The site on this target, a ferrous iron transporter FeoA-like domain-containing protein from Bacillota, mixes two kinds of chemistry. A loop carries two adjacent phenylalanines, and arginines and lysines lie all around them. A binder has to accommodate both oily rings and positive charges that are costly to take out of water.

Target sequence: MVELSKLKAGEKGKIVSVFLPEETAFRLRILGFSQGREITLLKRSFFSRTFLVATEDGRVGLRRKTAEKILLSAENGSVSGAE

Starting antibody Fv: VH: QVQLQQSGAELVKPGASVKLSCKASGYTFTSYEIYWVKQRPGQGLEWIGEIDPLVGMTNFNEKFKSKATLTVDKSSSTAYMQLSSLTSEDSAVYYCTRFNPYQYWGQGTLVTVSA VL: DIQMTQSPASLSVSVGETVTITCRASENNKKYFAWYQQKQGKSPQLLVYAGGKLADGVPSRFSGSGSGTQYSLKINSLQSEDFGSYYCQHGSPDSITFGGGTKLEIK

Backbone model:
Amino acid sequence: MVELSKLKAGEKGKIVSVFLPEETAFRLRILGFSQGREITLLKRSFFSRTFLVATEDGRVGLRRKTAEKILLSAENGSVSGAE
Amino acid sequence: QVQLQQSGAELVKPGASVKLSCKASGYTFTSYEIYWVKQRPGQGLEWIGEIDPLVGMTNFNEKFKSKATLTVDKSSSTAYMQLSSLTSEDSAVYYCTRFNPYQYWGQGTLVTVSA
Amino acid sequence: DIQMTQSPASLSVSVGETVTITCRASENNKKYFAWYQQKQGKSPQLLVYAGGKLADGVPSRFSGSGSGTQYSLKINSLQSEDFGSYYCQHGSPDSITFGGGTKLEIK
């Protein structure tokens, strides 16, 4: 399992859990962060403070603090960026 | 080839607002965040905030949340920062910058707040 | 909120000397730690990022090191073009913070 904040741009994963207060977790589920849903990390800011994520329902910007609390089952074959 | 061209110096009165611009060229504007930095004369650097030009998501230094508003115009590849309720503490050079994959800085815009 | 303490605030040295500038952060986040150089009248320029990687075009006489809450920028064999101000910078989930700066002057 891997934190969303540790994905590289282009990598995908399926939501395993969201370790955030229920009100926040509920809002994230509405945005497409339900258990078993696939997400793709589209990009991250230079200092990795923000993460742009594609879900089945659209694109969502997350702060690092939030992205660190979303656990995924990472998938092989993700597109990797240059170092 | 990558360039961030900032708007010219501003002389403004206390209590007014000012809108600074940062026009990007030489790259795909929506692919990289724009960061804004304040530097008062003879002093250090302060991060103001950042904006993701694709989706408009912003992050601010808490100190500047009520002072600064960040926007973009995708069609002109231009980022904007509006500073409100100006005081003498807002007199500074303001930079826009982009860091990925290479660092680029605008030339800075001097804002002088004077009665 | 990250608290940053950068030292020294100013330093007077001669060409050819070795200089070390230190920065202490209240939080360990090496991946998001950086150093900048600013010459008089110019925009800041990135020197070192991710706790030790040199930015493109930066001479190898510059090196960054550190772990935990303490980080250093070292300039070996100082050159005349190296005089100016230096800033550390730390990122956290909530904020990006610069150190207070170090002015490096010719002795």
């Amino acid at each position: 399992m891997v934190e969303l904040s540790k994905l590289k741009a282009g990598e995908k994963g399926k939501i395993v859990s969201v370790f955030l207060p229920e009100e926040t977790a509920f809002r994230l589920r509405i945005l497409g962060f339900s258990q078993g849903r696939e997400i793709t990390l589209l990009k991250r800011s230079f200092f990795s403070r923000t993460f742009l994520v594609a879900t089945e329902d659209g694109r969502v910007g997350l702060r690092r603090k939030t992205a660190e609390k979303i656990l995924l089952s990472a998938e092989n074959g993700s597109v990797s960026g240059a170092e | 080839q990558v360039q961030l061209q900032q708007s010219g110096a501003e002389l403004v009165k206390p209590g007014a607002s000012v809108k600074l611009s940062c026009k990007a060229s030489g790259y795909t504007f929506t692919s990289y965040e724009i960061y804004w930095v304040k530097q008062r004369p003879g002093q250090g650097l302060e991060w103001i905030g950042e904006i993701d030009p694709l989706v408009g998501m912003t992050n601010f230094n808490e100190k500047f949340k009520s002072k600064a508003t960040l926007t973009v115009d995708k069609s002109s590849s231009t980022a904007y920062m509006q500073l409100s309720s100006l005081t003498s503490e807002d007199s500074a050079v303001y930079y826009c910058t982009r860091f990925n994959p290479y660092q680029y800085w605008g030339q800075g815009t001097l804002v002088t707040v004077s009665a | 909120d990250i608290q940053m303490t950068q030292s020294p605030a100013s330093l007077s040295v001669s060409v050819g000397e070795t200089v070390t500038i230190t920065c202490r952060a209240s939080e360990n986040n090496k991946k998001y730690f950086a150093w900048y150089q600013q010459k008089q009248g110019k925009s800041p320029q990135l020197l070192v990022y991710a706790g030790g990687k040199l930015a493109d075009g930066v001479p190898s006489r510059f090196s960054g090191s550190g772990s935990g809450t303490q980080y250093s920028l070292k300039i070996n064999s100082l050159q005349s073009e190296d005089f100016g101000s230096y800033y550390c910078q730390h990122g956290s989930p909530d904020s990006i913070t610069f150190g207070g700066g170090t002015k490096l002057e010719i002795k």

Numbering runs sequentially along each chain. Binder residues are marked heavy or light, and the residues they contact are the target's. Every structure and binding effect described here is a computed prediction, not a measurement. Each trial is compared with the reference, the best design up to that point, beginning with the starting Fv.

## Trial 1: light 93 and 96

Light Pro93Gly and light Ile96Asp both alter CDR-L3. The starting Fv has no reliable modelled placement on the target, so neither old residue has known contacts. Predicted binding is essentially unchanged, and the pair is set aside. Gly93 only grazes Arg49 and Arg64, and Asp96 grazes Phe47 and Arg49, apparently too little to anchor the Fv.

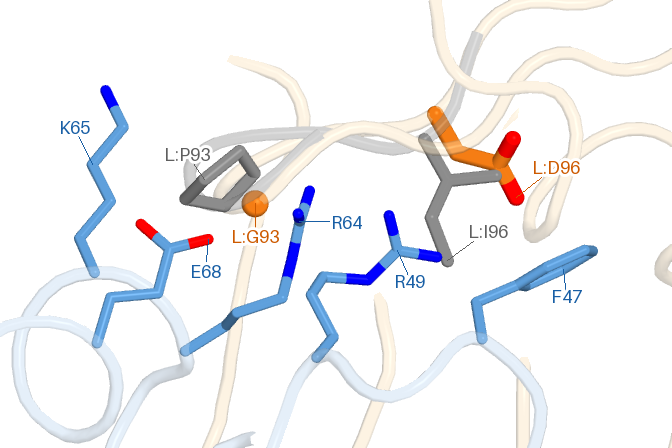
Light Pro93Gly and Ile96Asp near Phe47, Arg49 and Arg64, with old side chains gray, new ones orange and target residues blue. Here and below, any dashes link polar atoms that lie close in one sampled model; some don't hold up in repeat predictions, and the text doesn't count them.

## Trial 2: heavy 32 and 50

Heavy Tyr32His in CDR-H1 accompanies heavy Glu50Ile in CDR-H2, again with no earlier contacts to assign. The result is a predicted loss. The variant also lacks a dependable pose, so contacts cannot explain it, although removing an acid may be unhelpful against so basic a site.

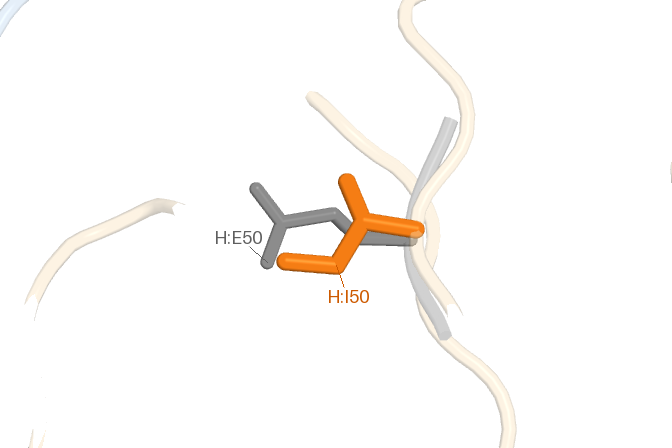
Heavy Glu50Ile, with the old binder overlaid on the new pose and no target residue close enough to draw.

## Trial 3: heavy 52 and 57

Heavy Asp52Glu lengthens an acid in CDR-H2, and heavy Met57Leu puts a branched side chain in the same loop. Neither old residue has a defined partner. Predicted binding is stronger, and this variant becomes the reference.

A pose now emerges. Glu52 lies against Lys43 and forms a salt bridge with it, while Leu57 rests on Thr50, Gly61, Leu62 and Arg63 in the target's strands. Longer reach may help the acid, and leucine is less flexible than methionine, but the credit cannot be divided.

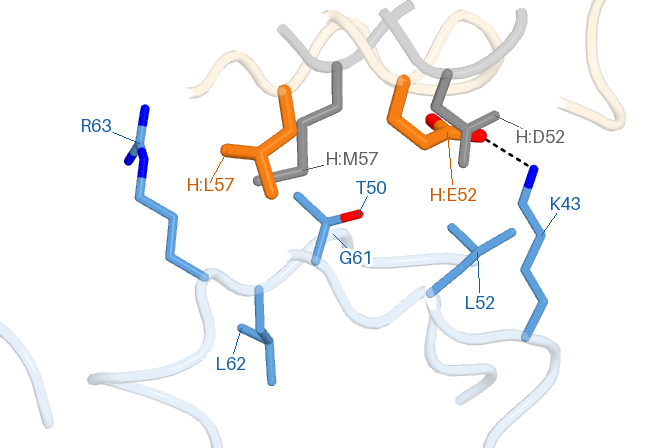
Heavy Asp52Glu and Met57Leu with Lys43, Thr50, Gly61, Leu62 and Arg63.

## Trial 4: light 32

Light Tyr32Thr replaces a CDR-L1 ring that leans on Phe47 and hydrogen-bonds to Ser48. The variant is expected to be a weaker binder and is dropped. Thr32 just brushes Phe47 and Arg64, and heavy Glu52 loses its packing on Lys43. Threonine keeps a hydroxyl but probably lacks the reach and flat surface needed to cover the target's loop.

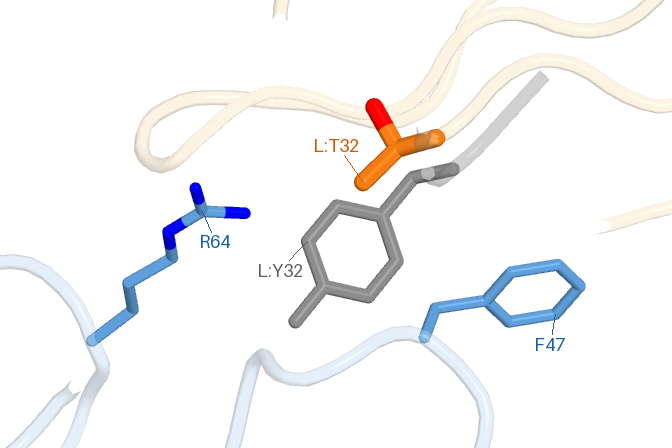
Light Tyr32Thr with Phe47 and Arg64, the old binder overlaid on the new pose.

## Trial 5: heavy 54 and 99

Heavy Leu54Ile changes a CDR-H2 residue touching Leu52 and Arg59, and heavy Phe99Trp enlarges a CDR-H3 ring that sits against Phe46 and Phe47. Predicted binding stays about level, so the reference stands.

Ile54 keeps only Leu52, and Trp99 merely skims Phe46. Hydrogen bonds from heavy Asn59 to Arg63 and light Tyr32 to Ser48 disappear, as does light Gln89's contact with Phe47. The thinner contacts do not explain the level outcome.

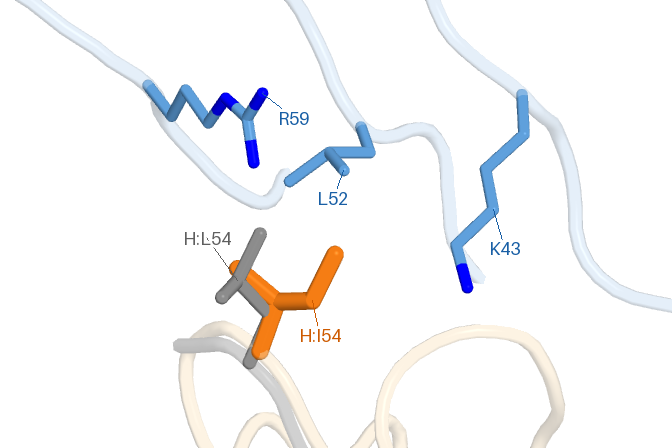
Heavy Leu54Ile with Lys43, Leu52 and Arg59.

## Trial 6: heavy 35 and light 96

Heavy Tyr35Gly in CDR-H1 and light Ile96Tyr in CDR-L3 change two residues that both press on Phe47. A large predicted loss follows, and the pair is discarded. The model can no longer place the Fv with confidence. Stripping one wall of the Phe47 pocket while enlarging another plausibly ruins its shape, though either mutation could be responsible.

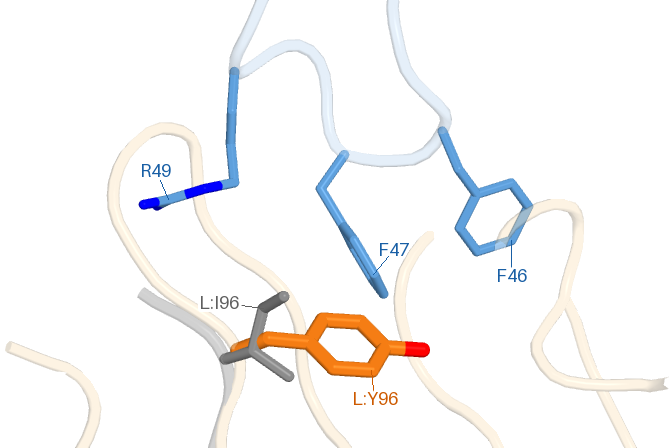
Light Ile96Tyr with Phe46, Phe47 and Arg49, overlaid on the reference pose.

## Trial 7: light 91

Light Gly91Phe adds a ring in CDR-L3, where glycine makes only glancing contact with Phe47. Predicted binding is much weaker, and glycine stays. No reliable pose remains. The ring may occupy space that the target's loop needs, or CDR-L3 may depend on a backbone shape that glycine adopts more easily.

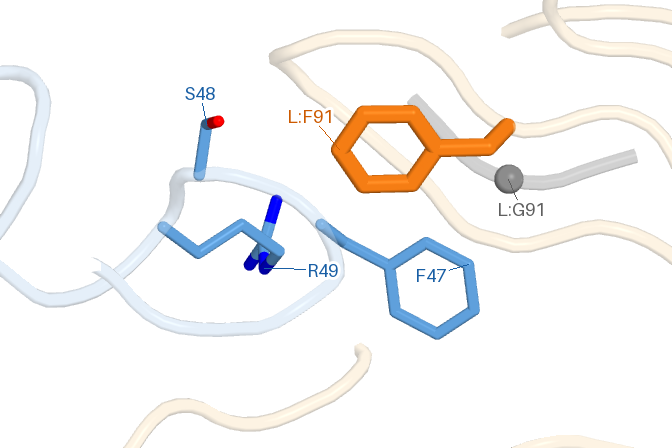
Light Gly91Phe with Phe47, Ser48 and Arg49.

## Trial 8: heavy 33 and light 94

Heavy Glu33Gly removes a CDR-H1 side chain lying on Ser45, and light Asp94Asn neutralizes a CDR-L3 acid at the fringe of Arg49 and Lys65. This variant is expected to be a far weaker binder and is not kept. Its placement becomes uncertain. Losing two negative charges against a basic surface is a likely cause, and glycine may also loosen CDR-H1.

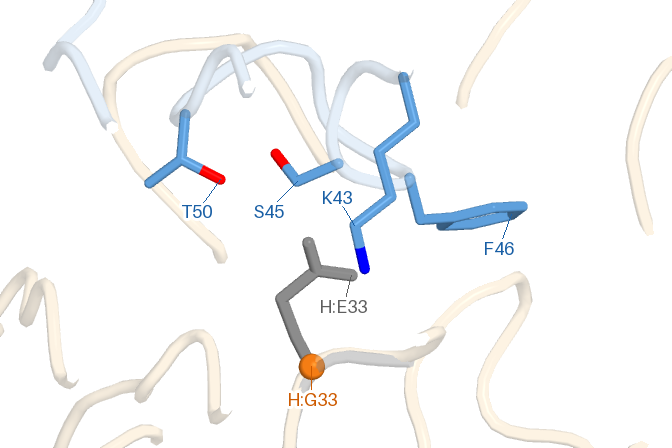
Heavy Glu33Gly with Lys43, Ser45, Phe46 and Thr50, overlaid on the reference pose.

## Trial 9: light 96

Light Ile96Leu moves the branch point of a side chain that meets Phe47. It brings a predicted gain and enters the reference.

Leu96 still meets Phe47. Elsewhere, heavy Val55 leaves Leu52, light Gln89 leaves Phe47, and heavy Asn59 loses its hydrogen bond to Arg63. These contacts do not account for the gain, though leucine's shape may simply fit the ring better.

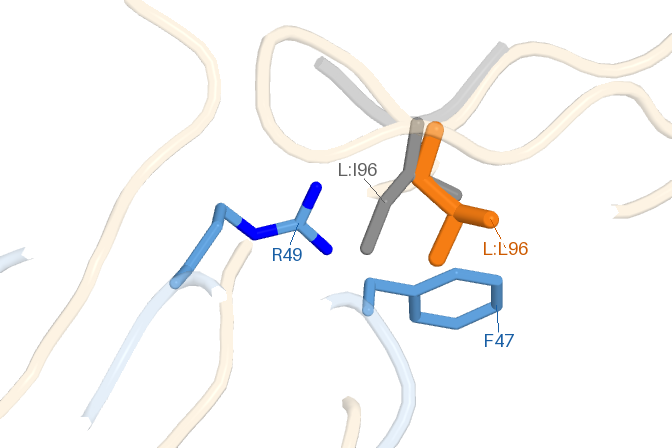
Light Ile96Leu with Phe47 and Arg49.

## Trial 10: heavy 99 and light 93

Heavy Phe99Leu shrinks the residue against Phe46 and Phe47, and light Pro93Ser replaces a proline resting on Arg64. Predicted binding is stronger, and both mutations are carried forward.

Leu99 holds both rings. Ser93 touches Arg64 and Lys65 and makes a backbone hydrogen bond to Arg49. Heavy Val55 and Asn59 recover their contacts with Leu52 and Arg63, heavy Leu57 leaves Thr50, and light Tyr32 trades packing on Phe46 for Ser48. Removing proline may let CDR-L3 settle against the target, but leucine's fit could matter as much.

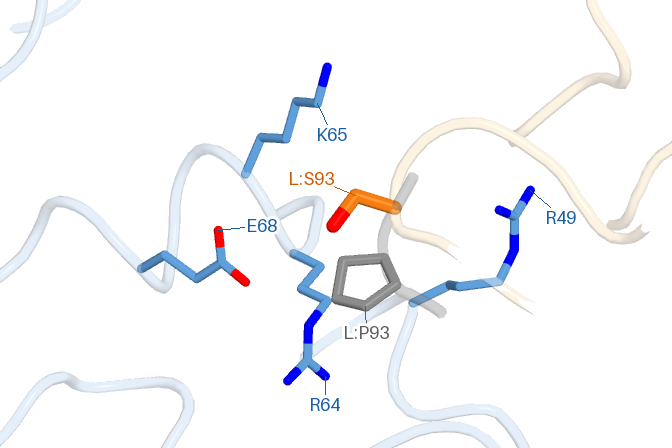
Light Pro93Ser with Arg49, Arg64 and Lys65, the old binder overlaid on the new pose.

## Trial 11: heavy 99 and light 96

Heavy Leu99Met alters the contact with both phenylalanines, and light Leu96Ile restores the original residue where leucine now touches Phe47 and Arg49. Together they give a predicted loss, so both leucines remain.

Met99 scarcely reaches the rings, and Ile96 keeps only Phe47. Some packing is gained elsewhere, but hydrogen bonds from heavy Glu33 to the Phe46 backbone and light Tyr32 to Arg64 are lost. Since trial 9 favors leucine at light 96, methionine need not be the cause.

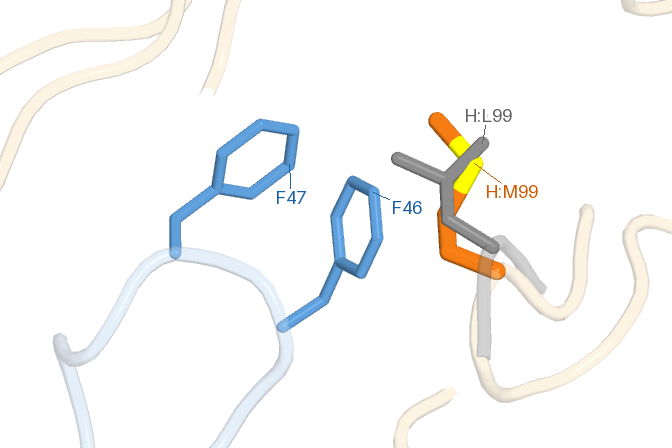
Heavy Leu99Met with Phe46 and Phe47.

## Trial 12: heavy 54 and light 30

Heavy Leu54Glu puts an acid where leucine contacts Leu52. Light Lys30Asp reverses a CDR-L1 charge that has no lasting target contact. The variant is expected to be a stronger binder and takes over as the reference.

Glu54 still lies on Leu52 and adds a salt bridge to Arg59. Heavy Glu52 regains packing on Lys43, while heavy Glu33 loses its hydrogen bond to the Phe46 backbone. Asp30 remains out of contact. The new bridge is the most visible explanation, but both mutations make the Fv more negative, which may help at a distance.

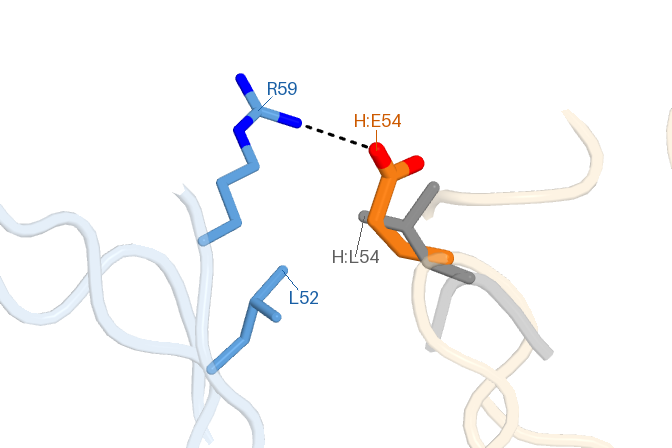
Heavy Leu54Glu with Leu52 and Arg59.

## Trial 13: heavy 100 and light 51

Heavy Asn100Ser shortens a CDR-H3 residue lying against Phe46, and light Gly51Ala adds a methyl in CDR-L2, with no steady target contact. Predicted binding hardly moves, and neither is adopted. Ser100 grazes Phe46, Ala51 finds no partner, and heavy Val55 picks up Arg59. Asparagine's contact with the ring seems to contribute little.

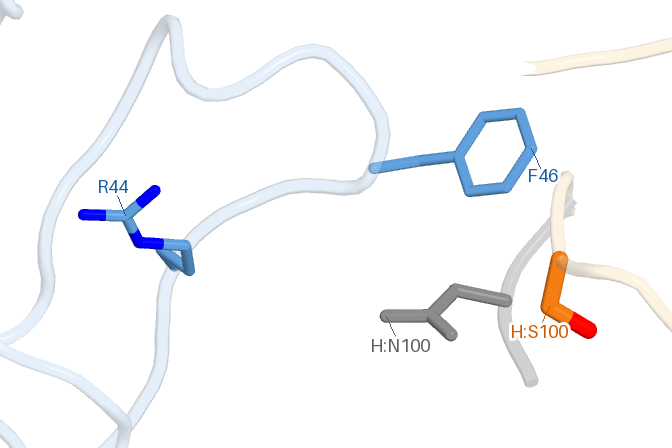
Heavy Asn100Ser with Arg44 and Phe46.

## Trial 14: heavy 99 and light 96

Heavy Leu99Arg brings a charge to the position touching Phe46 and Phe47, alongside light Leu96Ile at the contact with Phe47 and Arg49. The predicted loss is large, and the reference is retained.

Arg99 still lies against both rings and Ile96 against Phe47, but light Leu46 and Tyr49 lose Phe46, and heavy Asn59 loses Arg49. Trial 11 has the same light mutation with a smaller loss, which points toward arginine, although the references differ. A positive charge is probably costly in an oily pocket facing a basic target.

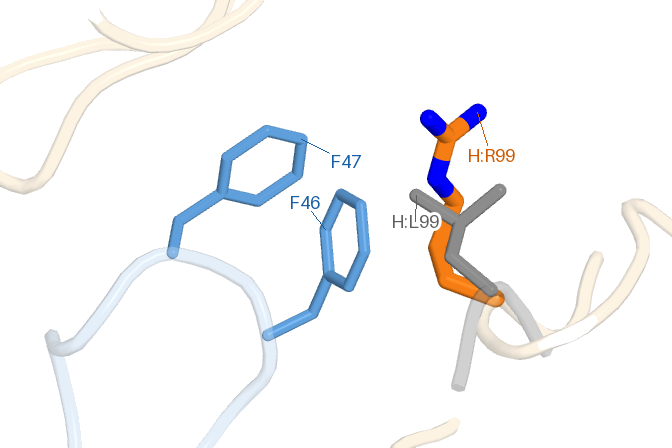
Heavy Leu99Arg with Phe46 and Phe47.

## Trial 15: heavy 100 and light 94

Heavy Asn100Ser returns at the Phe46 contact, now with light Asp94Glu, which lengthens an acid salt-bridged to Lys65. There is no clear predicted gain or loss, so nothing is carried forward. Ser100 touches Phe46, and Glu94 keeps the bridge while adding packing on Lys65. Either acid appears able to reach this flexible lysine.

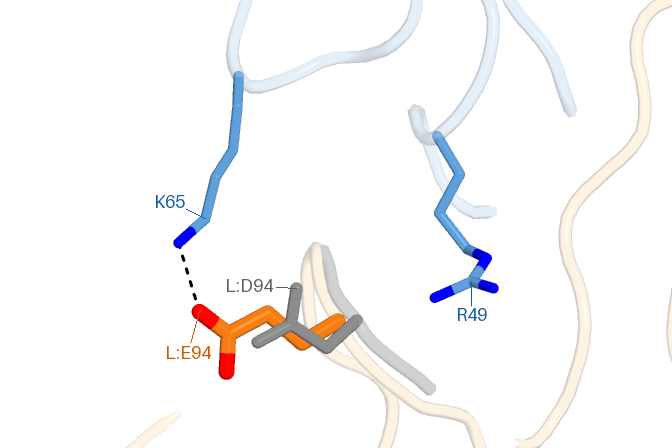
Light Asp94Glu with Arg49 and Lys65.

## Trial 16: heavy 57 and 99

Heavy Leu57Gly deletes the side chain covering Gly61, Leu62 and Arg63, and heavy Leu99Arg again changes the contact with the phenylalanines. Predicted binding is far weaker, and both are rejected. The Fv has no trustworthy pose, plausibly because two separate hydrophobic contacts are disturbed at once. With arginine already suspect, the cost of Gly57 alone is unknown.

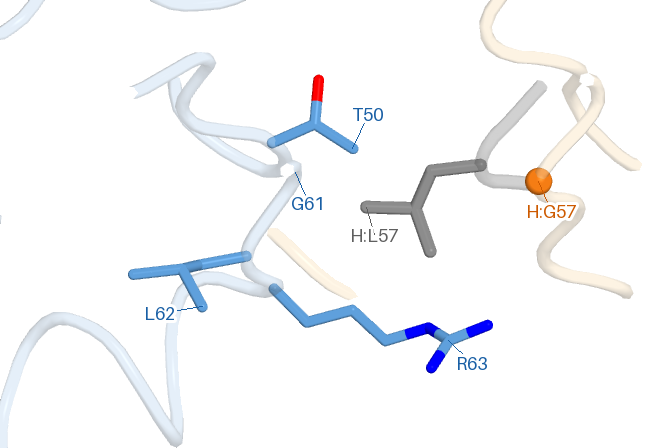
Heavy Leu57Gly with Gly61, Leu62 and Arg63, overlaid on the reference pose.

## Trial 17: heavy 100

Heavy Asn100Phe places an aromatic ring where asparagine meets Phe46. The outcome is a predicted loss, and asparagine stays. Phe100 also packs against Phe46, so the contacts offer no clear reason. Given that serine is tolerated, the larger ring may crowd CDR-H3 or remain partly exposed to water.

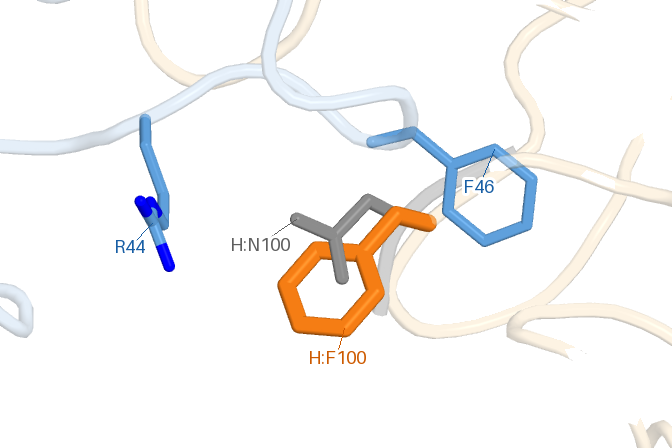
Heavy Asn100Phe with Arg44 and Phe46.

## What the predictions favor

The best design is the reference set in trial 12. It carries heavy Asp52Glu, Leu54Glu, Met57Leu and Phe99Leu, with light Lys30Asp, Pro93Ser and Ile96Leu. Its predicted binding is far stronger than that of the starting Fv, though the modelled interface is only moderately confident.

Final design: VH: QVQLQQSGAELVKPGASVKLSCKASGYTFTSYEIYWVKQRPGQGLEWIGEIEPEVGLTNFNEKFKSKATLTVDKSSSTAYMQLSSLTSEDSAVYYCTRLNPYQYWGQGTLVTVSA VL: DIQMTQSPASLSVSVGETVTITCRASENNDKYFAWYQQKQGKSPQLLVYAGGKLADGVPSRFSGSGSGTQYSLKINSLQSEDFGSYYCQHGSSDSLTFGGGTKLEIK

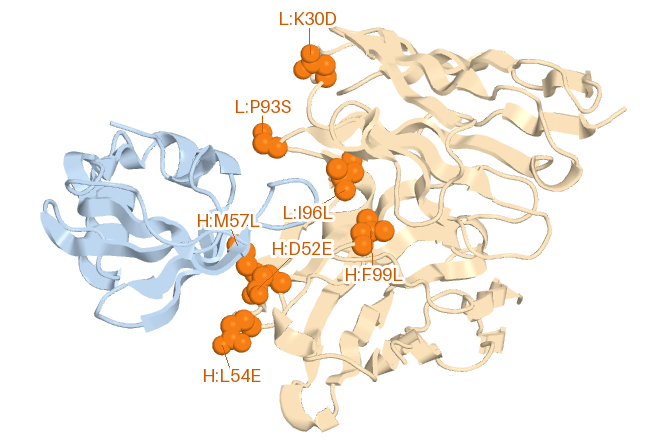
The final complex, with the target pale blue, the binder pale orange and side chains that differ from the start as orange spheres.

At the center, the predictions favor a close-fitting pocket for target Phe46 and Phe47. Heavy Leu99 touches both rings. Heavy Tyr35 and light Tyr32 and Leu96 surround Phe47, while light Leu46 and Tyr49 and heavy Asn100 meet Phe46. Single mutations support tyrosine at light 32, leucine at light 96, glycine at light 91 and a small polar residue over phenylalanine at heavy 100.

Around that pocket, they favor acids facing the target's bases: heavy Glu50 at Arg49, heavy Glu52 at Lys43, heavy Glu54 at Arg59, and aspartate or glutamate at light 94 beside Lys65. Heavy Leu57 adds hydrophobic contact along the strand from Gly61 to Arg63, and light Ser93 offers a backbone hydrogen bond to Arg49. These preferences rest on paired mutations, so their individual weights are uncertain.

The changes to avoid, by these predictions, are extra aromatic bulk at light 91 or heavy 100, arginine at heavy 99, removal of the surrounding acids, and cutting back the side chains that cover the target's loop and strand.